# Designing a minibinder against a thioesterase

The target is a thioesterase from Pseudomonadota.

Target sequence: MQKAKFQPTLSLDKTCITPLRVSLMDLDIFLEMNNGRHLTLFDIGRFAFAVRTGLWKEVKRRKWGFVVAGSSIRYRKRLHPWQRFEQHTQVLGYDEKWFYFQQIHQRKGVWHAAALIRAAVVSQGKLVPTQTVLEVMNQTDWQPELPEWVQAWITADAQRAWPKKTKS

Starting binder: DDDDDDDSPADYIAEMRENPDLYQRFYAAAKNLPDGSPEKRMLMLAAPHSPELLEILLDYLEQ

The predicted pose of the binder on its target:
């Protein structure tokens, strides 16, 4: 059947690896990849992850969406014009509301940048519980423990409440 | 190290010339997608960075 070339090739518990190249649009004034462009390219990686796992098909069908609520990124080594690198995208785990992605830009075995991304599926502006997403994807048996460093990040972030509107 | 000639503008141009059908598929798909759609945004970001990812996205969109 000629229409069925595309098949999901990953499950949610696997790492999606995407080869990339530094583009001119990625460069800062020092002709190195701009720090913010890592986050932009990580968006591509999560979309590729969703396409390859079949998650995007289910999200699209249900008129759901994706949101990012926060991120933490670490920079170790610069990327230069035209350099080839790999983007690794994986879900480290989830709580009741959020999926926690680790995404890495890696070249020749060296981690150049790494990020923790807090993301969710939404329906009409409301979070879809992670359990519901796992049920839709038929992966409720996958129950990873969040790494201790992710739990520490969650705890620290919870101490930074958004400012309240002043009433006095 | 730098013994890899794939790290140059000439390598990028060579890849485009070796994949003319891929980039024709890209232009056709991008033309037909609504501005602001997630799919169009991802295609536009993928095209200058990864022919491999571009092909994966096009395969998905064309089904």
């Amino acid at each position: 059947m000629q229409k069925a070339k595309f098949q999901p090739t990953l499950s949610l518990d696997k790492t999606c690896i995407t080869p990339l190249r530094v583009s001119l649009m990625d460069l800062d004034i020092f002709l190195e990849m701009n720090n913010g462009r890592h986050l932009t390219l990580f968006d591509i990686g999560r979309f590729a992850f969703a396409v390859r796992t079949g998650l995007w098909k289910e999200v699209k069908r249900r008129k759901w969406g994706f949101v990012v609520a926060g991120s933490s990124i670490r920079y170790r080594k610069r990327l230069h014009p035209w350099q080839r690198f790999e983007q690794h995208t994986q879900v480290l785990g989830y709580d009741e509301k959020w999926f926690y992605f680790q995404q890495i830009h890696q070249r020749k075995g060296v981690w150049h940048a790494a990020a923790l991304i807090r993301a969710a599926v939404v329906s009409q502006g409301k979070l879809v519980p992670t359990q519901t997403v796992l049920e839709v994807m038929n992966q409720t048996d996958w129950q990873p423990e969040l790494p201790e460093w992710v739990q520490a990040w969650i705890t620290a972030d919870a101490q930074r409440a958004w400012p309240k509107k002043t009433k006095s | 190290d730098d013994d890899d000639d794939d790290d140059s503008p000439a390598d990028y141009i060579a890849e485009m010339r070796e994949n003319p059908d891929l980039y024709q598929r890209f232009y056709a798909a991008a033309k037909n997608l609504p501005d602001g759609s997630p799919e169009k945004r991802m295609l536009m970001l993928a095209a200058p960075h990864s022919p491999e990812l571009l092909e994966i996205l096009l395969d998905y969109l064309e089904q």

Both the structures and the effect of each sequence change are inferred from computational prediction, not measured.

## The N-terminal segment and the helical face

Q: In the starting binder, Asp6 makes a backbone hydrogen bond to target Arg21 and rests on Arg84, while Ile56 lies against target Arg52. What does D6R/I56L do?

A: The mutant ranks higher and becomes the current lead. Arg6 hydrogen-bonds to the backbone of target Pro81 and lies along Trp82 and Gln83. Leu56 reaches target Phe6 and Val51 as well as Arg52. Leucine branches farther from the backbone than isoleucine and may fit this helical face better, though either swap could explain the gain.

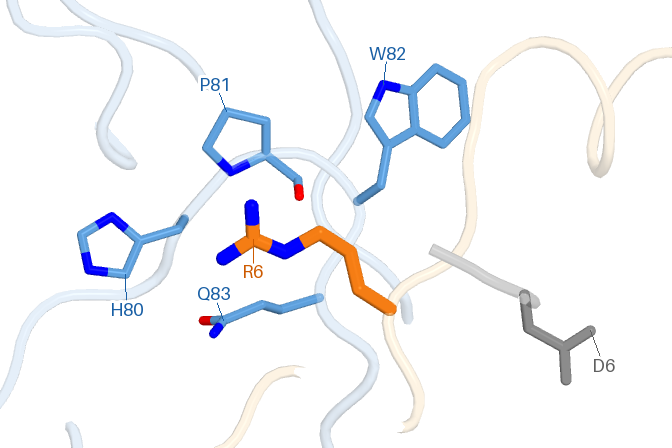
D6R beside target Pro81, Trp82 and Gln83, with the old binder laid onto the new pose, the old side chain gray, the new one orange and target residues blue. Each close-up shows one of several predicted models, with close polar atoms joined by dashes; the text goes by what most predictions agree on, which may be fewer bonds.

Q: Binder Glu15 forms a salt bridge with target Arg21. Glu39 forms one with target Lys60, and both touches and hydrogen-bonds to Trp56. How does E15P/E39R fare?

A: Predicted affinity is far lower, so the lead is unchanged. Pro15 still touches Arg21 but cannot pair with its charge, and Arg39 puts a positive charge near Lys60. Lost salt bridges, repulsion and a proline within a helix could all contribute.

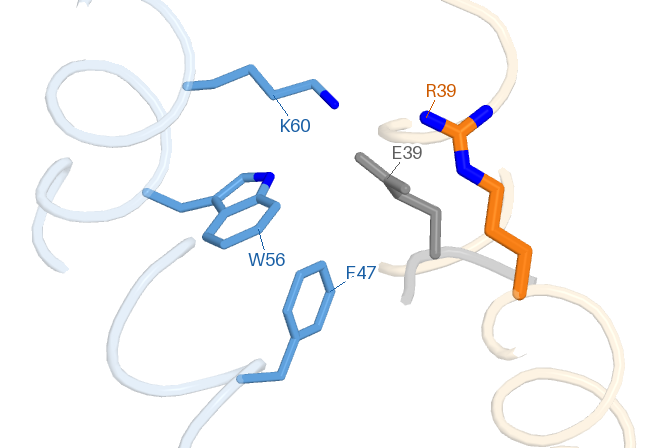
E39R with target Phe47, Trp56 and Lys60.

Q: Binder Leu53 sits against target Thr18, Ile44 and Ala48, and Leu57 against Phe47. What follows from L53V/L57F?

A: The modelled interface improves, and both swaps are carried forward. Val53 keeps only Thr18, while Phe57 spreads over Ile44, Phe47 and Ala48. The smaller valine may make room for the ring to cover this hydrophobic patch.

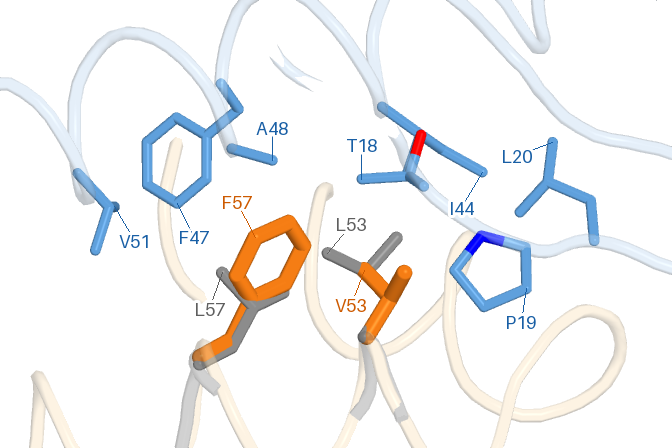
L53V/L57F among target Thr18, Ile44, Phe47 and Ala48.

Q: Binder Arg6 lies along target Pro81, Trp82 and Gln83, and Phe57 covers Ile44, Phe47 and Ala48. Where does R6S/F57Y rank?

A: It ranks lower and is dropped. Ser6 makes no lasting contact, and Tyr57 retains only Phe47. Serine is probably too short to stand in for arginine, and tyrosine's hydroxyl may be unwelcome in a nonpolar patch.

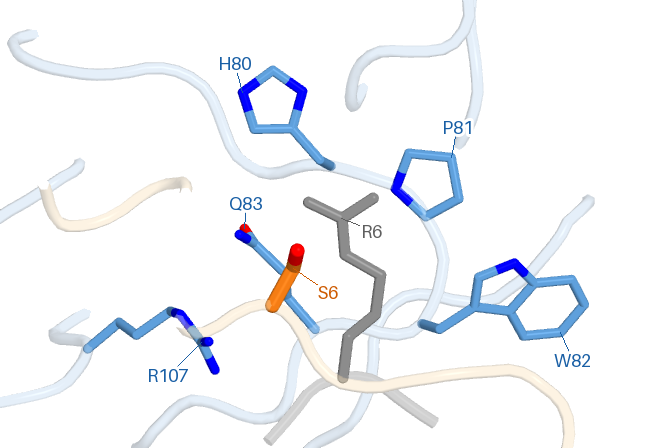
R6S near target Pro81, Trp82 and Gln83.

Q: Binder Asp7 pairs with target Arg21 and Arg84 and makes a backbone hydrogen bond with Trp82, while Glu52 touches target Pro19. What is the effect of D7E/E52R?

A: Predicted binding is essentially unchanged, and the lead stays. Glu7 keeps its arginine partners and adds Arg107, although binder Arg6 loses contacts. Arg52 on the binder still touches Pro19. Position 7 seems to accept either acid, and position 52 either charge.

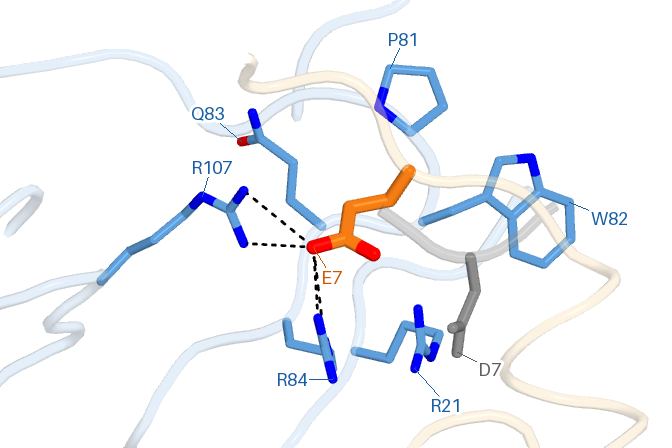
D7E with target Arg21, Trp82, Arg84 and Arg107.

## Helix 2 and the C-terminal end

Q: In the binder's second helix, Pro9 rests on target Trp82, and Asp11 has no regular partner. What comes of P9E/D11G?

A: Predicted affinity is higher, making this mutant the current lead. Glu9 still rests on Trp82, and Gly11 only grazes target Arg21. Binder Arg6 shifts onto target Arg84, despite their like charges, and makes a backbone hydrogen bond to Arg21. The contacts do not clearly explain the gain, though a more flexible backbone may let the N-terminal segment settle differently.

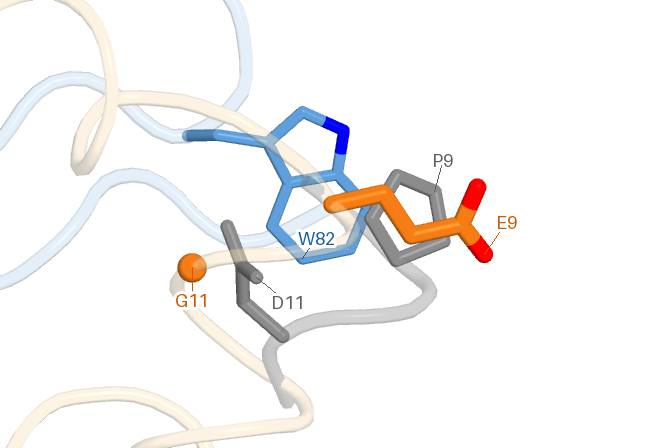
P9E/D11G next to target Trp82.

Q: Binder Glu9 leans on target Trp82, and the terminal Gln63 touches target Phe6 and hydrogen-bonds to its backbone. How does E9D/Q63I compare?

A: The modelled interface deteriorates sharply, so neither swap is kept. Asp9 hardly reaches Trp82, Ile63 has no stable contact, and binder Arg6 leaves target Arg21 and Arg84. Aspartate keeps glutamate's charge but is a carbon shorter, which may leave too little side chain to lie on the ring.

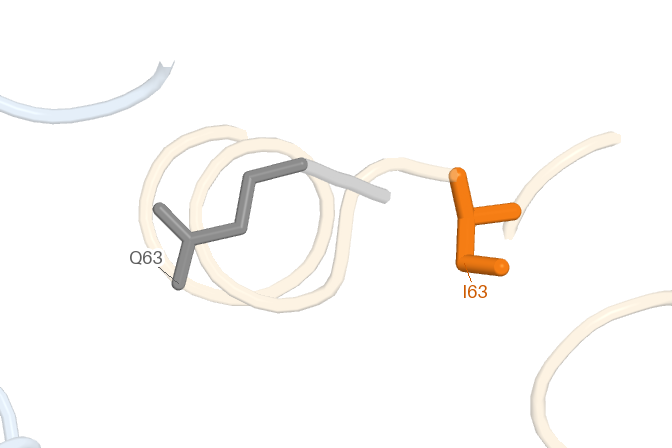
Q63I, with the old binder laid onto the new pose and no target residue close enough to be drawn.

Q: Binder Tyr12 lies against target Arg21 and Trp82, and Val53 against Thr18. What happens with Y12F/V53A?

A: It ranks about level with the current lead, which is retained. Phe12 keeps the same partners, suggesting that the ring matters more than the hydroxyl. Ala53 only brushes target Thr18 and Ile44, so little bulk seems to be needed there with Phe57 nearby.

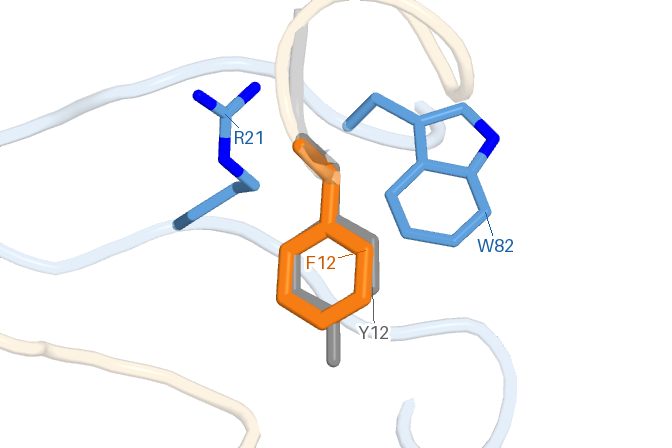
Y12F with target Arg21 and Trp82.

Q: Binder Glu9 contacts target Trp82, while Leu56 nestles against target Ala48, Val51 and Arg52. What does E9D/L56I give?

A: Predicted binding is greatly reduced, and the mutant is set aside. Asp9 again scarcely meets Trp82, and Ile56 only skims Val51 and Arg52. Binder Arg6 also loses its hold. E9D has now recurred in large losses with different partners, which casts suspicion on it without clearing isoleucine.

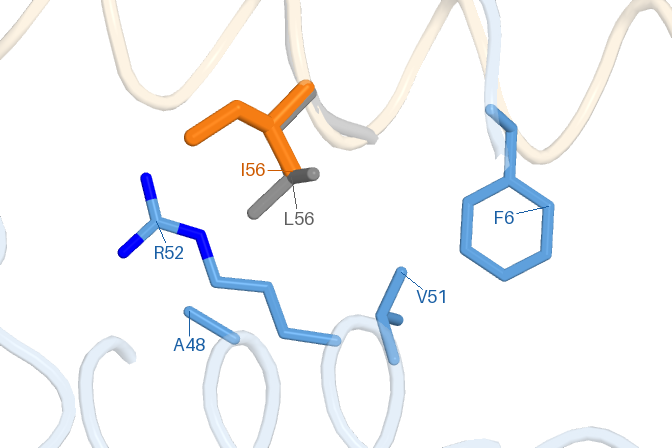
L56I with target Phe6, Ala48, Val51 and Arg52.

## Binder position 7 and the target's basic patch

Q: Binder Arg6 contacts target Arg21 and Arg84. Asp7 now forms salt bridges with target Arg84 and Arg107, hydrogen-bonds to the Arg84 backbone and touches Gln83. What is the result of R6W/D7W?

A: Predicted affinity is lower, and the lead stands. Trp6 finds no consistent partner, Trp7 moves to target Leu24, and binder Tyr12 comes off Trp82. Neutral rings apparently do not replace the charge pairing on this basic surface.

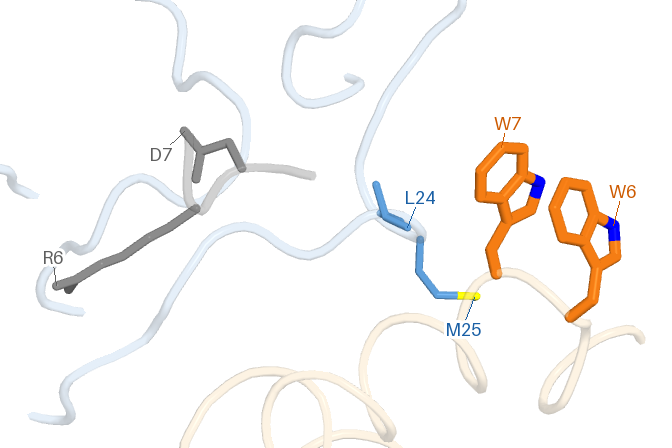
R6W/D7W near target Leu24 and Met25, with the old binder laid onto the new pose.

Q: Binder Asp7 pairs with target Arg84 and Arg107, and Tyr60 lies against target Phe6, Val51 and Trp56. How does D7W/Y60D rank?

A: This mutant ranks lower and is not adopted. Trp7 settles on target Arg21 and Trp82, without the salt bridges. Asp60 gains a salt bridge to target Lys60 and a hydrogen bond to Trp56, and keeps Val51, but loses Phe6. The new polar contacts seem not to repay what the two swaps remove.

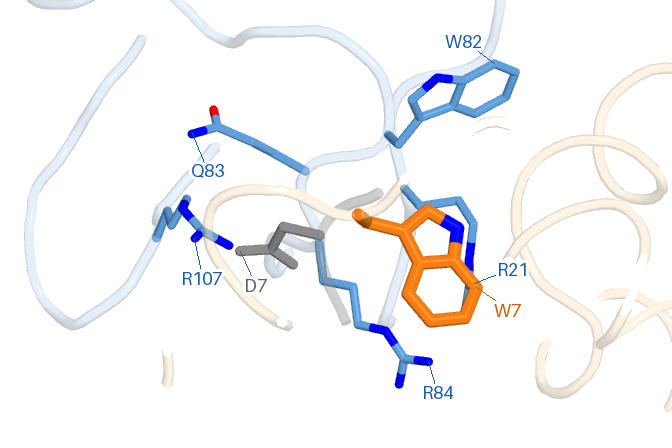
D7W with target Arg21, Trp82, Arg84 and Arg107.

Q: Binder Asp7 sits by those same target arginines, and Leu45 rests on target Thr40 and Ile44. What about D7T/L45H?

A: The modelled interface deteriorates, leaving the lead in place. Thr7 touches only target Gln83. His45 keeps leucine's partners, adds Leu41 and hydrogen-bonds to the Thr40 backbone. Each mutant that removes the acid at position 7 has lost ground, so charge is a likely cause, although a cost from histidine cannot be excluded.

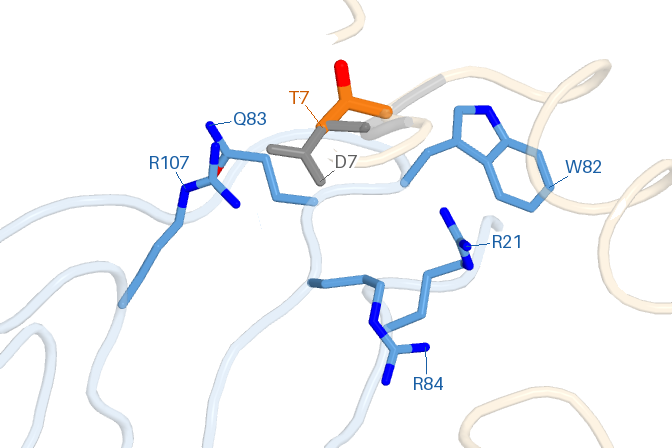
D7T with target Gln83, Arg84 and Arg107.

## The target's hydrophobic surfaces and their edges

Q: Binder Glu62 has no persistent target contact, while Gln63 touches and hydrogen-bonds to target Phe6. What does E62D/Q63M change?

A: Predicted binding stays about the same, and the swaps are not carried forward. Asp62 remains free, and Met63 touches Phe6 without the hydrogen bond. That bond appears dispensable, at least when a long side chain maintains the contact.

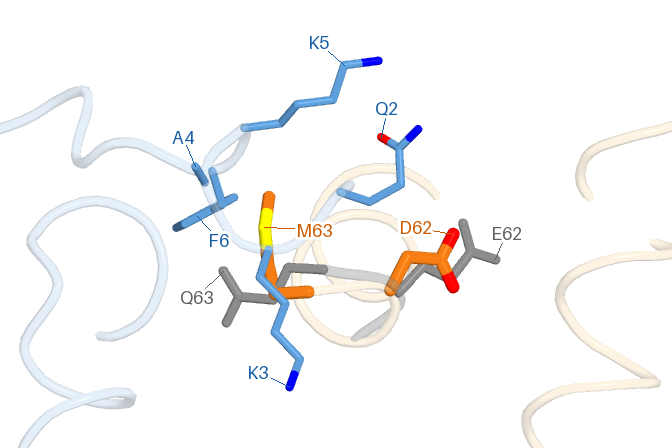
E62D/Q63M beside target Lys5 and Phe6.

Q: Binder Tyr12 rests on target Arg21 and Trp82, and Leu56 on target Ala48, Val51 and Arg52. How does Y12E/L56Q turn out?

A: It ranks far lower and is discarded. Glu12 hydrogen-bonds to target Ser23 and touches Trp82 but leaves Arg21. Gln56 hydrogen-bonds to Arg52 and touches Phe6 while giving up Ala48 and Val51. The added hydrogen bonds probably cannot make up for the lost nonpolar packing.

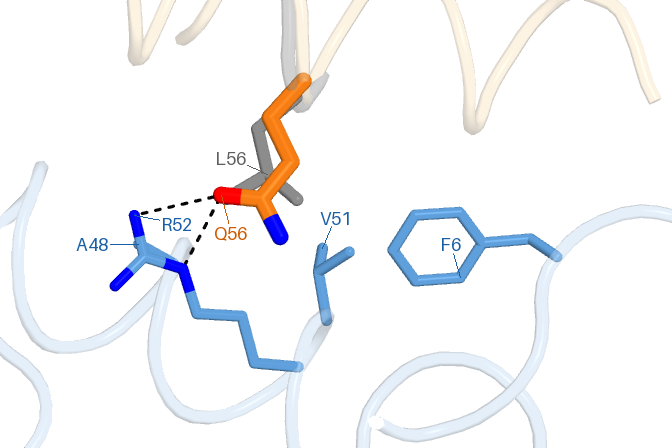
L56Q with target Phe6, Ala48, Val51 and Arg52.

Q: Binder Met42 lies against target Asp43 and Phe47, and Asp59 has no fixed partner. What does M42Q/D59K do?

A: Predicted affinity is about the same, so the current lead continues. Gln42 keeps Phe47, and Lys59 just grazes target Phe6. Glutamine is close to methionine in length, which may be enough here, and position 59 seems peripheral.

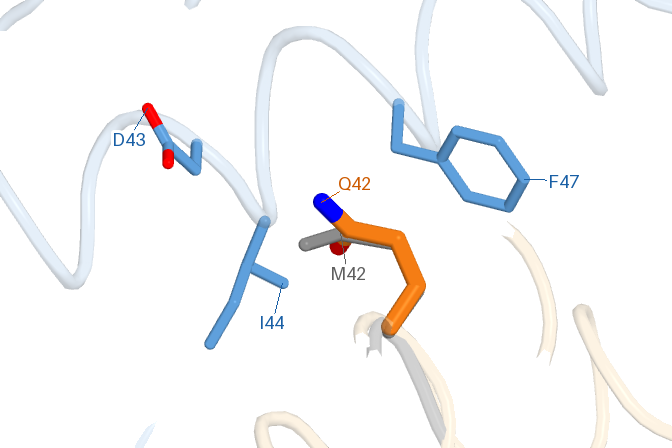
M42Q with target Asp43, Ile44 and Phe47.

Q: Binder Glu9 and Tyr12 both rest on target Trp82, and Tyr12 also meets Arg21. What follows from E9D/Y12W?

A: The modelled interface deteriorates greatly, and the lead is kept. Asp9 has no lasting contact and Trp12 only brushes Arg21, so neither holds Trp82. Because E9D accompanies other large losses, this result says little about tryptophan alone.

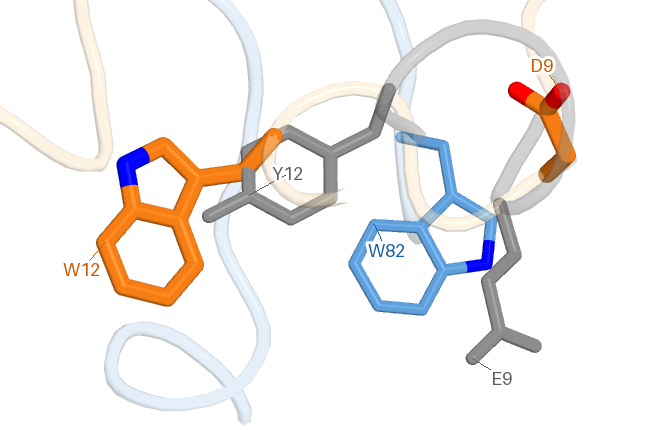
E9D/Y12W near target Trp82, with the old binder laid onto the new pose.

Q: Binder Tyr12 covers target Arg21 and Trp82, and Tyr60 covers target Phe6, Val51 and Trp56. How does Y12D/Y60W fare?

A: Predicted binding is much reduced, and neither swap survives. Asp12 loses contact with the target. Trp60 keeps Phe6 and Trp56 but trades Val51 for target Lys60. The missing ring at position 12 is a plausible cause, as with Y12E, though the larger ring at 60 may add to the loss.

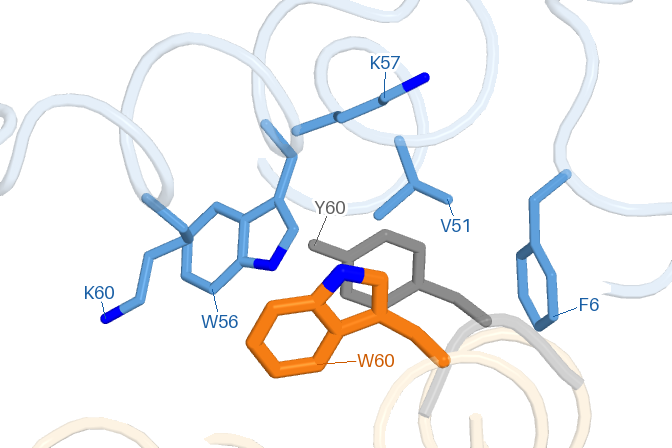
Y60W with target Phe6, Val51, Trp56 and Lys60.

Q: Binder Ser8 lightly touches target Arg21 and Trp82, while Leu56 fits against target Ala48, Val51 and Arg52. Where does S8E/L56W land?

A: The mutant ranks far lower, so the lead holds. Glu8 gains salt bridges to target Arg21 and Arg107, and binder Trp56 keeps leucine's partners, so the new contacts do not explain the drop. Binder Arg6 does lose Arg21 and Arg84, and tryptophan may be too bulky for its site.

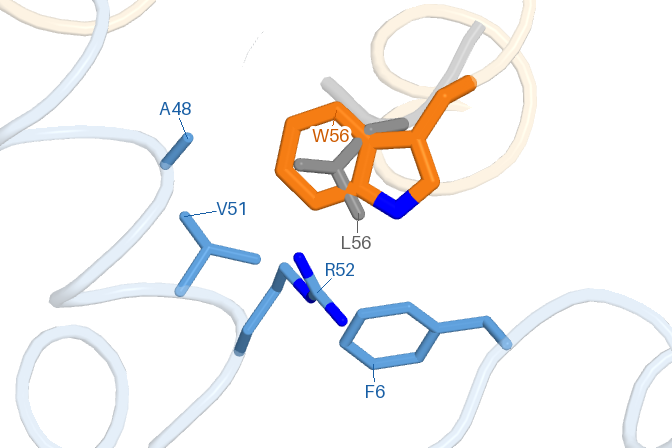
L56W with target Phe6, Ala48, Val51 and Arg52.

Q: Binder Ser50, in a loop, hydrogen-bonds to the backbone of target Pro19 and touches Leu20, while Asp59 has no steady partner. What is the effect of S50D/D59L?

A: Predicted affinity is lower, and the swaps are left behind. Asp50 touches Pro19 but loses the hydrogen bond and Leu20, while Leu59 only skims target Phe6. Aspartate cannot donate a hydrogen bond as serine's hydroxyl does. With lysine tolerated at 59, position 50 is the likelier cause.

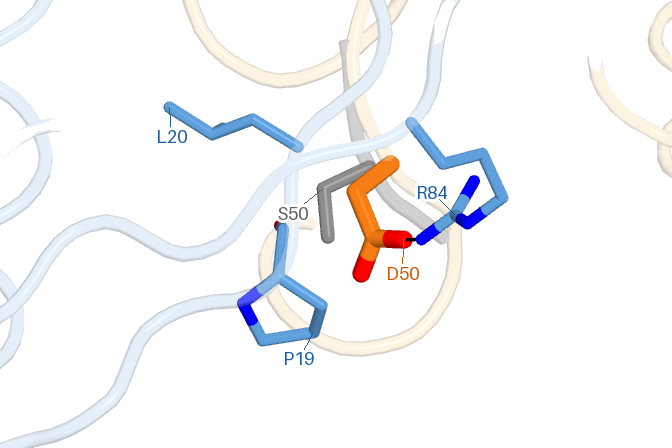
S50D with target Pro19, Leu20 and Arg84.

## The whole interface

The best design is the current lead, D6R/P9E/D11G/L53V/I56L/L57F. It ranks far higher than the starting binder, and its interface is predicted with confidence.

Final binder: DDDDDRDSEAGYIAEMRENPDLYQRFYAAAKNLPDGSPEKRMLMLAAPHSPEVLELFLDYLEQ

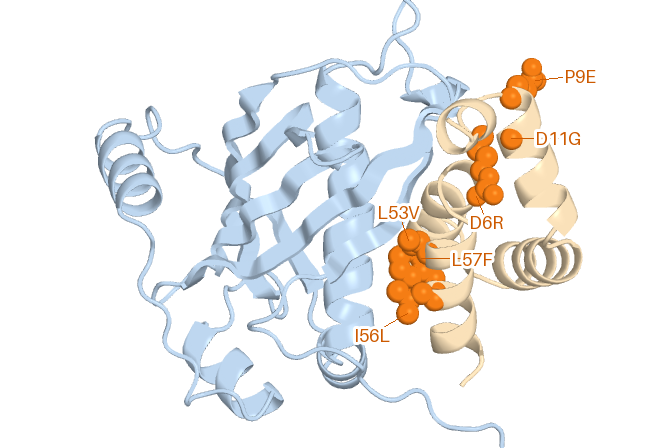
The final complex, with the target pale blue, the binder pale orange and the side chains that differ from the start shown as orange spheres.

## What this target wants from a binder

Swaps were always made in pairs, so preferences at single positions are inferences. On the target's helical face, the predictions favor well-fitted hydrophobic side chains: binder Phe57 over Ile44, Phe47 and Ala48, with a small residue at 53; Leu56 against Ala48, Val51 and Arg52; and Tyr60 against Phe6, Val51 and Trp56.

Around target Arg21 and Trp82, they favor tyrosine or phenylalanine at binder position 12, and Glu9 together with Gly11. The target's Arg84 and Arg107 are best met by an acid at position 7, with Arg6 alongside. Binder Glu15 and Glu39 supply salt bridges to target Arg21 and Lys60, and Ser50 a hydrogen bond to the Pro19 backbone. Binder His49, which hydrogen-bonds to target Arg21 and Asp26, and Arg41, which pairs with target Asp43, also contribute contacts but were never varied. Positions 42, 52 and 62 appear more forgiving.

The predictions argue against aspartate at binder position 9 or 50, an acid at 12, a neutral residue at 7, and proline at 15 combined with arginine at 39. They also disfavor the replacements tried for Leu56, Phe57 and Tyr60, whether bulkier, more polar or differently branched, and they repeatedly rank the existing packing above a newly added hydrogen bond or salt bridge.